# A Nanobody Against Pseudomonas Immunity Protein 50

The target was immunity protein 50 of a Pseudomonas polymorphic toxin system, or possibly one domain of it. The site lay mainly on strands and their neighboring loops, with a helical patch near the N-terminus.

Target sequence: MKHWNDLDGTIFFNKLFKQPVEIGKAYIHSLRIENDNNDLGIGFDIPEFPECLPEKWKDKGYNACRIGLTCSEISDLKIINLPIREVFLITIKQENEYFFLAAKSKNASIEFKTRWLSLSGPSVYMNCPGPEDYDWSDEI

Starting nanobody (VHH): QVQLQESGGGLVQAGGSLRLSCAVSGITVSESENYWYRQAPGKQRELVAIILDDGKTKYADSAKGRFTISRDNTKNTVYLQMDNLKPEDTAVYYCNAKLFWLSYWGQGTQVTVSS

In silico complex, binder last:
């Protein structure tokens, strides 16, 4: 898969960007694992910011964009060296009826297989980065 | 505060129908992804149906052709219409809403299908 726009759940997402947004860099701020139902949720920032803002977001000083992934019927979850404050490179491959997600940073990784995959968001907020925060230009 | 409350469960004979309701407050159903899960005694909780924010629906193989997920945006309510019920559909049914990376659960409603 090449663009976030290719996922299910993207009607709102598609209205806010003038061009398709490539799957790539992300800062993962949260990870939810639900063992009872084999679910995984990922919350992350992307470096892109919506160009076509709804009125409620205009003139608020918002400078950061968050999206979520909801993954149902997951298997083969591998997590190495989390928590971490690094930029990840995300790839998503579809084979048959399954998705294979890999998120890799300099020092950490998340990998899993999922049957169902959808995007939620975006939402926007005001990020106030500190001196030790990640940078989108950081090498992966 | 996000709350989900299921209703409409009960006892039904095989071949019968039930409609489950999930009343949602604190979030807007048209902006979330909504799910029905079920759990039979001694089994793992399993996905039954999904309705996405754009209204697209997805079903587990066990539910296809018999169950229909829908929502009413004016009532902020999600439904599961269950037709041609079988004894193996006996379970606690849970509604679930996912928004971004977050997940919210109802308390469950019992469905019992007698032979």
């Amino acid at each position: 898969m090449k663009h976030w726009n290719d996922l299910d759940g993207t009607i709102f997402f598609n209205k806010l960007f003038k061009q398709p947004v490539e799957i790539g860099k992300a800062y993962i701020h949260s990870l939810r694992i639900e063992n009872d139902n084999n679910d995984l949720g990922i919350g992350f920032d992307i470096p892109e910011f919506p160009e076509c803002l709804p009125e409620k977001w205009k003139d608020k000083g918002y400078n950061a964009c968050r999206i979520g992934l909801t993954c149902s019927e997951i298997s083969d979850l591998k997590i190495i060296n989390l928590p971490i404050r690094e930029v990840f490179l995300i790839t998503i491959k579809q084979e048959n009826e399954y998705f294979f997600l890999a998120a890799k940073s300099k020092n950490a990784s998340i990998e899993f297989k999922t049957r169902w995959l959808s995007l939620s968001g975006p939402s926007v907020y005001m990020n106030c980065p500190g001196p030790e925060d990640y940078d989108w230009s950081d090498e992966i | 505060q996000v709350q989900l409350q299921e209703s409409g469960g009960g006892l039904v004979q095989a071949g019968g129908s039930l409609r489950l309701s999930c009343a949602v407050s604190g979030i807007t159903v048209s902006e979330s992804e909504n799910y029905w899960y079920r759990q039979a005694p001694g089994k793992q909780r399993e996905l039954v149906a999904i309705i996405l924010d754009d209204g697209k629906t997805k079903y587990a193989d066990s539910a296809k052709g018999r169950f229909t997920i829908s929502r009413d945006n004016t009532k902020n309510t999600v439904y599961l219409q269950m037709d041609n019920l079988k004894p193996e559909d006996t379970a606690v049914y849970y509604c679930n809403a996912k928004l971004f990376w977050l997940s919210y659960w109802g308390q469950g409603t019992q469905v019992t299908v007698s032979s």

All structures and outcomes here reflect a model's prediction of the interface, not laboratory measurements. Each design was built from and compared with the parent, meaning the best design so far. Residues are numbered sequentially along each chain, not by an antibody scheme.

## The three CDR loops

Ser103Ala, in the binder's CDR3, left the ranking about the same. Serine had rested against target Arg32 and hydrogen-bonded to target Glu34. Alanine, lacking a hydroxyl, kept only the Arg32 contact, which suggested that the bond was dispensable. The parent was retained.

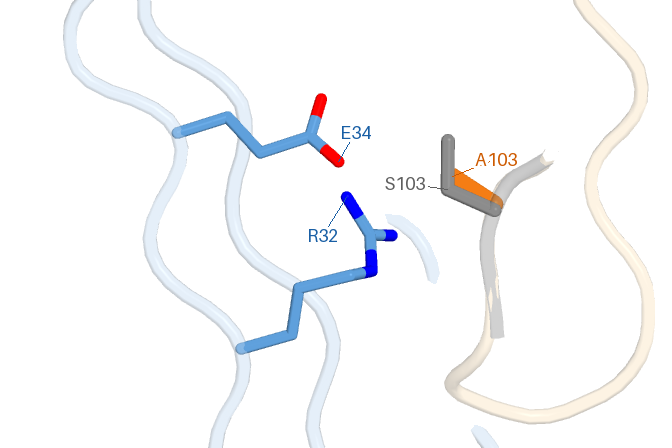
Ser103Ala beside target Arg32 and Glu34, with the old side chain gray, the new one orange and target residues blue. Throughout, dashed lines are the polar contacts of just the one model drawn; the text follows the consensus of the predictions, so the two can differ.

Lys58Glu and Trp101Lys together ranked far lower and were discarded. In the parent, Lys58 formed a salt bridge with target Asp8 and touched target Trp116, while Trp101 lay against target His29, Ile42, Gly43 and Arg66. The new design could not be placed reliably. Charge repulsion and loss of the large ring were both plausible causes.

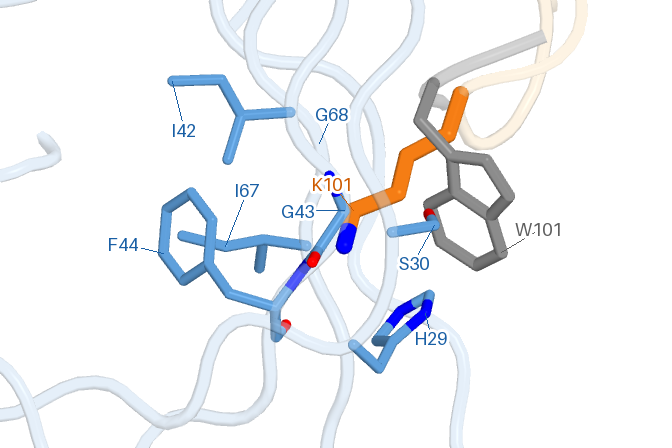
Trp101Lys overlaid on the parent's pose, near target His29, Ser30, Ile42 and Gly43.

Glu33Trp with Phe100His was predicted to diminish binding sharply, and was dropped. Binder Glu33 had hydrogen-bonded to target Thr70 and Ser118, and binder Phe100 had covered target Ser120, Gly121 and Ser123. Tryptophan may have crowded a polar spot, but no dependable binding geometry emerged, and neither change could be blamed alone.

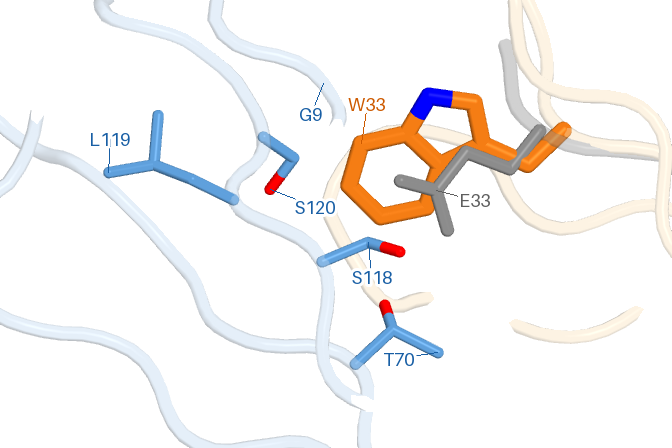
Glu33Trp among target Gly9, Thr70, Ser118, Leu119 and Ser120.

With Tyr59Trp in CDR2, predicted affinity was essentially unchanged, so tyrosine stayed. Either ring only grazed target Trp116. Elsewhere, binder Tyr37 gained a hydrogen bond to target Asn37, and binder Leu47 lost contact with Trp116.

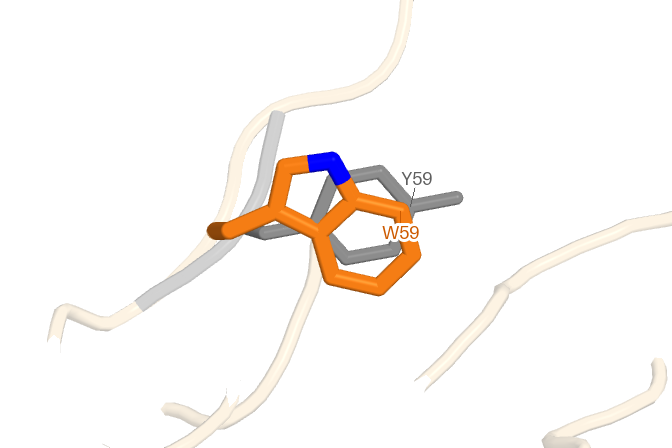
Tyr59Trp, with no target residue close enough to draw.

Exchanging the CDR3 aromatics, Phe100Trp and Trp101Phe, ranked lower and was not kept. The new Trp100 added contacts with target Pro122 and Thr70, although binder Glu33 lost its bond to Thr70. Phe101 held on to target His29 and a backbone hydrogen bond with target Arg32, but no longer reached Ser30, Ile42, Gly43 or Arg66. The smaller ring probably left that target surface underfilled, though this change was not tested alone.

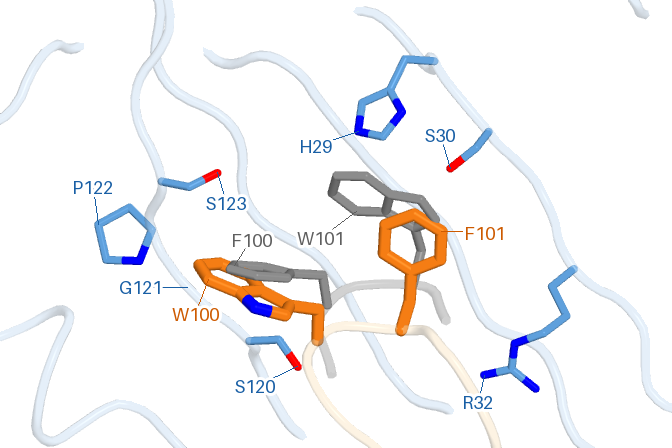
Phe100Trp and Trp101Phe with target His29, Ser30, Arg32 and Ser120 through Ser123.

Predicted affinity was far lower for Lys56Asn with Lys58Asn, and the parent stood. Both lysines had formed salt bridges with target Asp8, which short, neutral asparagines cannot do. Losing that attraction was a likely cause, although the modelled complex was too uncertain to show it.

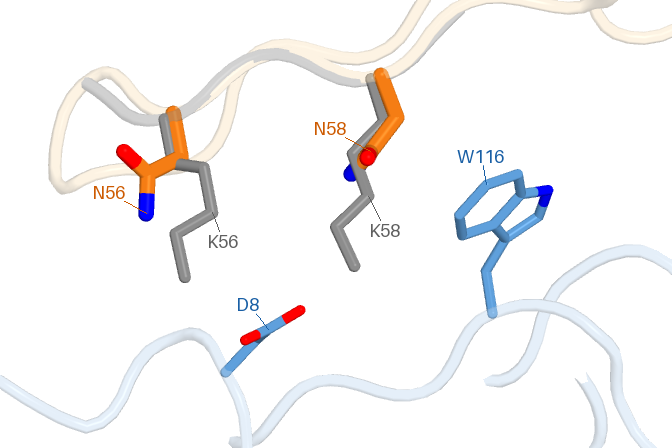
Lys56Asn and Lys58Asn near target Asp8 and Trp116.

Glu33Gln, in CDR1, ranked higher and became the parent. Glutamine preserved the hydrogen bonds to target Thr70 and Ser118 and added one to the backbone of target Leu119. An amide can donate hydrogen bonds where a charged carboxylate only accepts them, so it probably suited this polar spot better at nearly the same size.

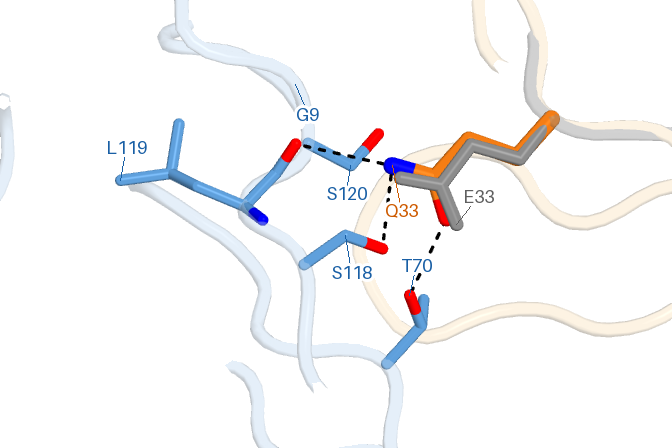
Glu33Gln among target Gly9, Thr70, Ser118, Leu119 and Ser120.

## CDR3 and the target strands

Phe100Leu ranked about level with the new parent and was not adopted. Leucine kept the backbone hydrogen bond to target Ser120 and the contact with target Ser123, but gave up the ring's other packing. An aromatic side chain therefore seemed unnecessary here.

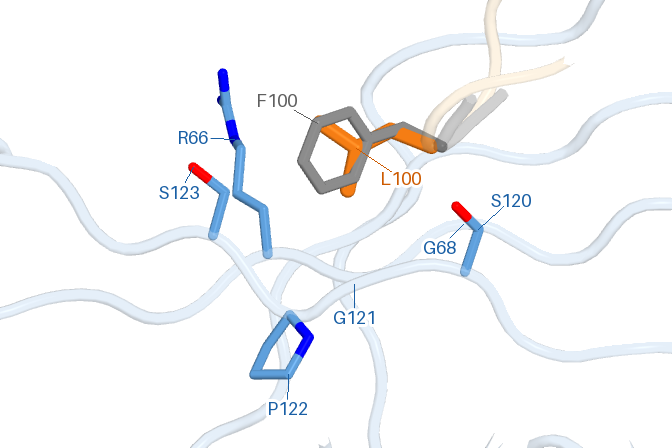
Phe100Leu beside target Arg66, Gly68 and Ser120 through Ser123.

Ser103Glu was predicted to diminish binding greatly and was rejected. Serine's hydrogen bond to target Glu34 gave way to a negative charge close to both Glu34 and target Asp39. Binder Trp105 also lost a hydrogen bond to Glu34. Since alanine had been tolerated, added charge and bulk were likelier causes than the missing hydroxyl.

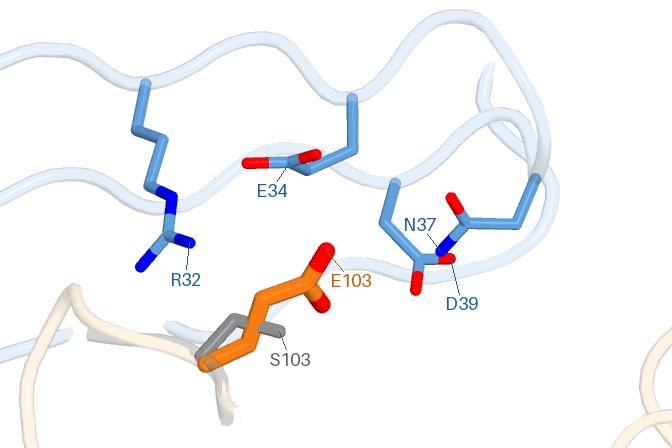
Ser103Glu with target Arg32, Glu34, Asn37 and Asp39.

## CDR2 and the target's N-terminal region

Lys58Tyr made little difference to predicted affinity, and lysine remained. Tyrosine replaced the salt bridge to target Asp8 with a hydrogen bond and still leaned on target Trp116. A positive charge at binder position 58 thus appeared optional, at least with Lys56 present.

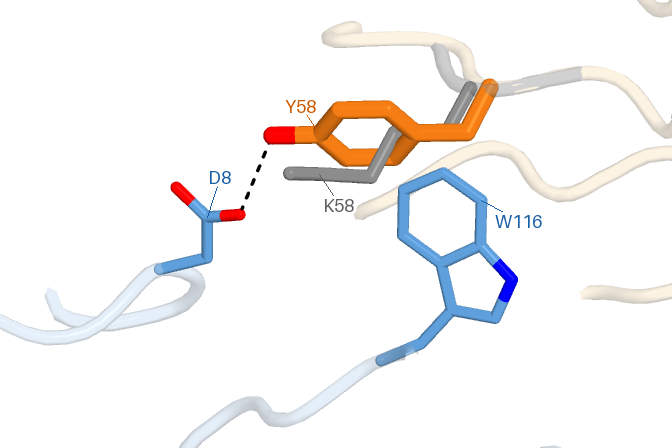
Lys58Tyr beside target Asp8 and Trp116.

The design combining Asp53Tyr and Asp54Phe ranked far lower and was set aside. Binder Asp53 had only brushed target Gly9, whereas tyrosine reached target Phe12. Phenylalanine touched target Ile11, as Asp54 had. In the binder framework, Gln44 lost its hydrogen bond to target Asn38, and Arg45 its contact with target Asn37. The bulky pair may have shifted the whole binder, despite suiting the hydrophobic helix in principle.

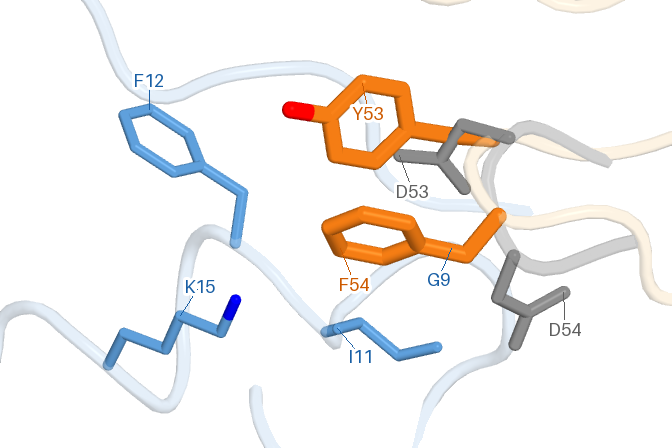
Asp53Tyr and Asp54Phe near target Gly9, Ile11, Phe12 and Lys15.

Tyr59Leu scarcely moved the ranking and was not carried forward. Like tyrosine and tryptophan, leucine merely skimmed target Trp116, consistent with a peripheral position.

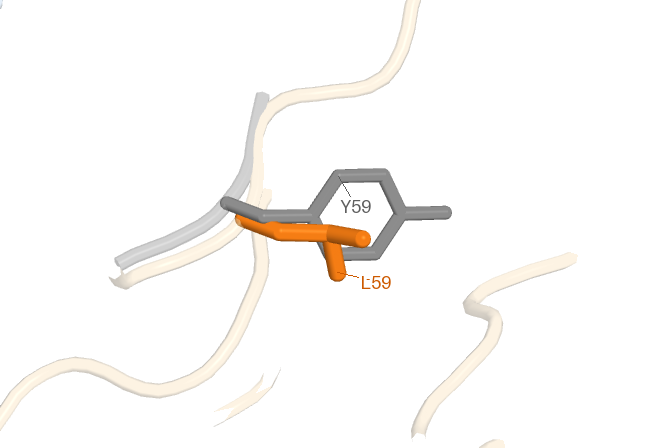
Tyr59Leu, with no target residue near enough to show.

## Packing by CDR2 and CDR3

Ile50Met with Ser103Thr gave much lower predicted affinity, leaving the parent in place. Methionine kept isoleucine's contact with target Trp116. Threonine touched target Arg32 and Glu34 without serine's hydrogen bond, while binder Trp105 lost hold of Glu34 and binder Trp101 of target Ile42. Threonine's extra methyl may have disturbed CDR3, but methionine could also have contributed.

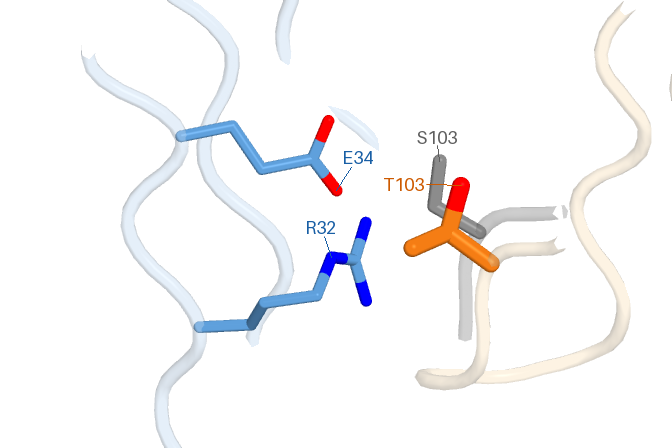
Ser103Thr beside target Arg32 and Glu34.

Leu99Asn and Phe100Trp ranked far lower as a pair and were discarded. Asparagine lost leucine's faint contact with target Ser120. Tryptophan reached target Pro122, but the backbone hydrogen bond to Ser120 disappeared, as did binder Trp105's packing against target Glu34. Trp100 had kept that bond in an earlier design, so its size alone seemed an insufficient explanation.

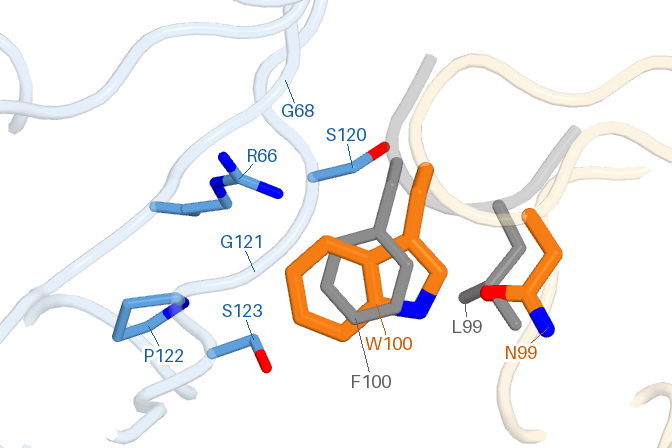
Leu99Asn and Phe100Trp with target Arg66, Gly68 and Ser120 through Ser123.

## CDR1 and CDR2 at the helical patch

Glu31Tyr with Asp53Gln was predicted to boost binding, and this design became the parent. Binder Glu31 had made no consistent contact, but tyrosine settled against target Phe12. Gln53 touched target Gly9 and Phe12 and hydrogen-bonded to the target backbone at Gly9 and Leu119. Aromatic packing and a longer, hydrogen-donating amide could each have helped, apparently outweighing binder Gln33's lost bond to target Ser118.

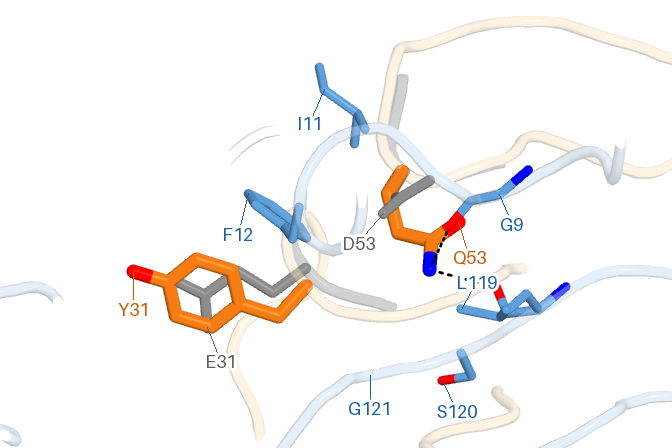
Glu31Tyr and Asp53Gln near target Gly9, Ile11, Phe12 and Leu119.

Asp54Asn ranked far lower, so aspartate stayed. Both side chains touched target Ile11. Binder Gln53 lost its packing against target Gly9 and its bond to target Leu119, while binder Gln33 regained target Ser118. Aspartate may have helped position its neighbor, but the contacts did not fully explain so large a drop.

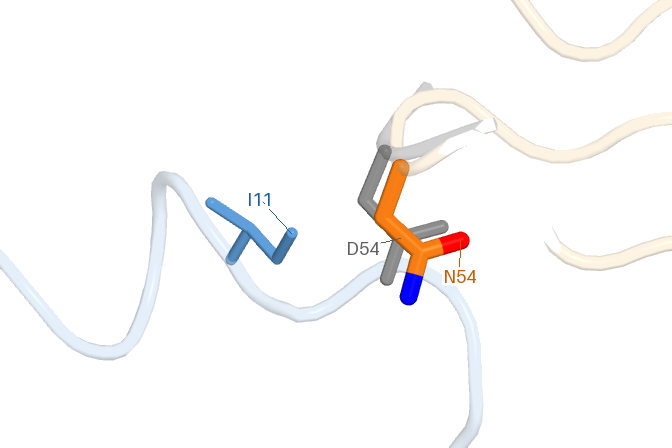
Asp54Asn beside target Ile11.

## The whole interface

The best design carried Glu31Tyr, Glu33Gln and Asp53Gln. It ranked far higher than the starting nanobody, and its interface was predicted with confidence.

Final sequence: QVQLQESGGGLVQAGGSLRLSCAVSGITVSYSQNYWYRQAPGKQRELVAIILQDGKTKYADSAKGRFTISRDNTKNTVYLQMDNLKPEDTAVYYCNAKLFWLSYWGQGTQVTVSS

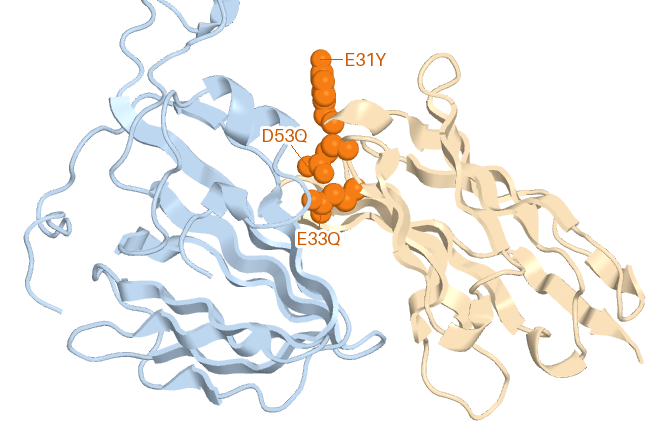
The final complex, with the target pale blue, the binder pale orange and side chains that differ from the start as orange spheres.

The predictions favored glutamine at binder position 33, bonding to target Thr70 and the Leu119 backbone, and the binder pair Tyr31 and Gln53 near target Phe12. They also supported keeping the binder's large Trp101 ring against the strands, Asp54 beside target Ile11, and positive charge from Lys56 or Lys58 near target Asp8. Binder Tyr37, Lys98 and Trp105 met the target stretch from Glu34 to Asp39, but were never varied.

Binder position 59 was permissive, 58 accepted tyrosine, and 100 accepted leucine with its backbone bond intact. Position 103 did best as a small serine or alanine. The predictions disfavored an acid there, facing target Glu34 and Asp39, along with removing both of the binder's Lys56 and Lys58, placing paired aromatics at 53 and 54, or replacing Asp54 even with its amide.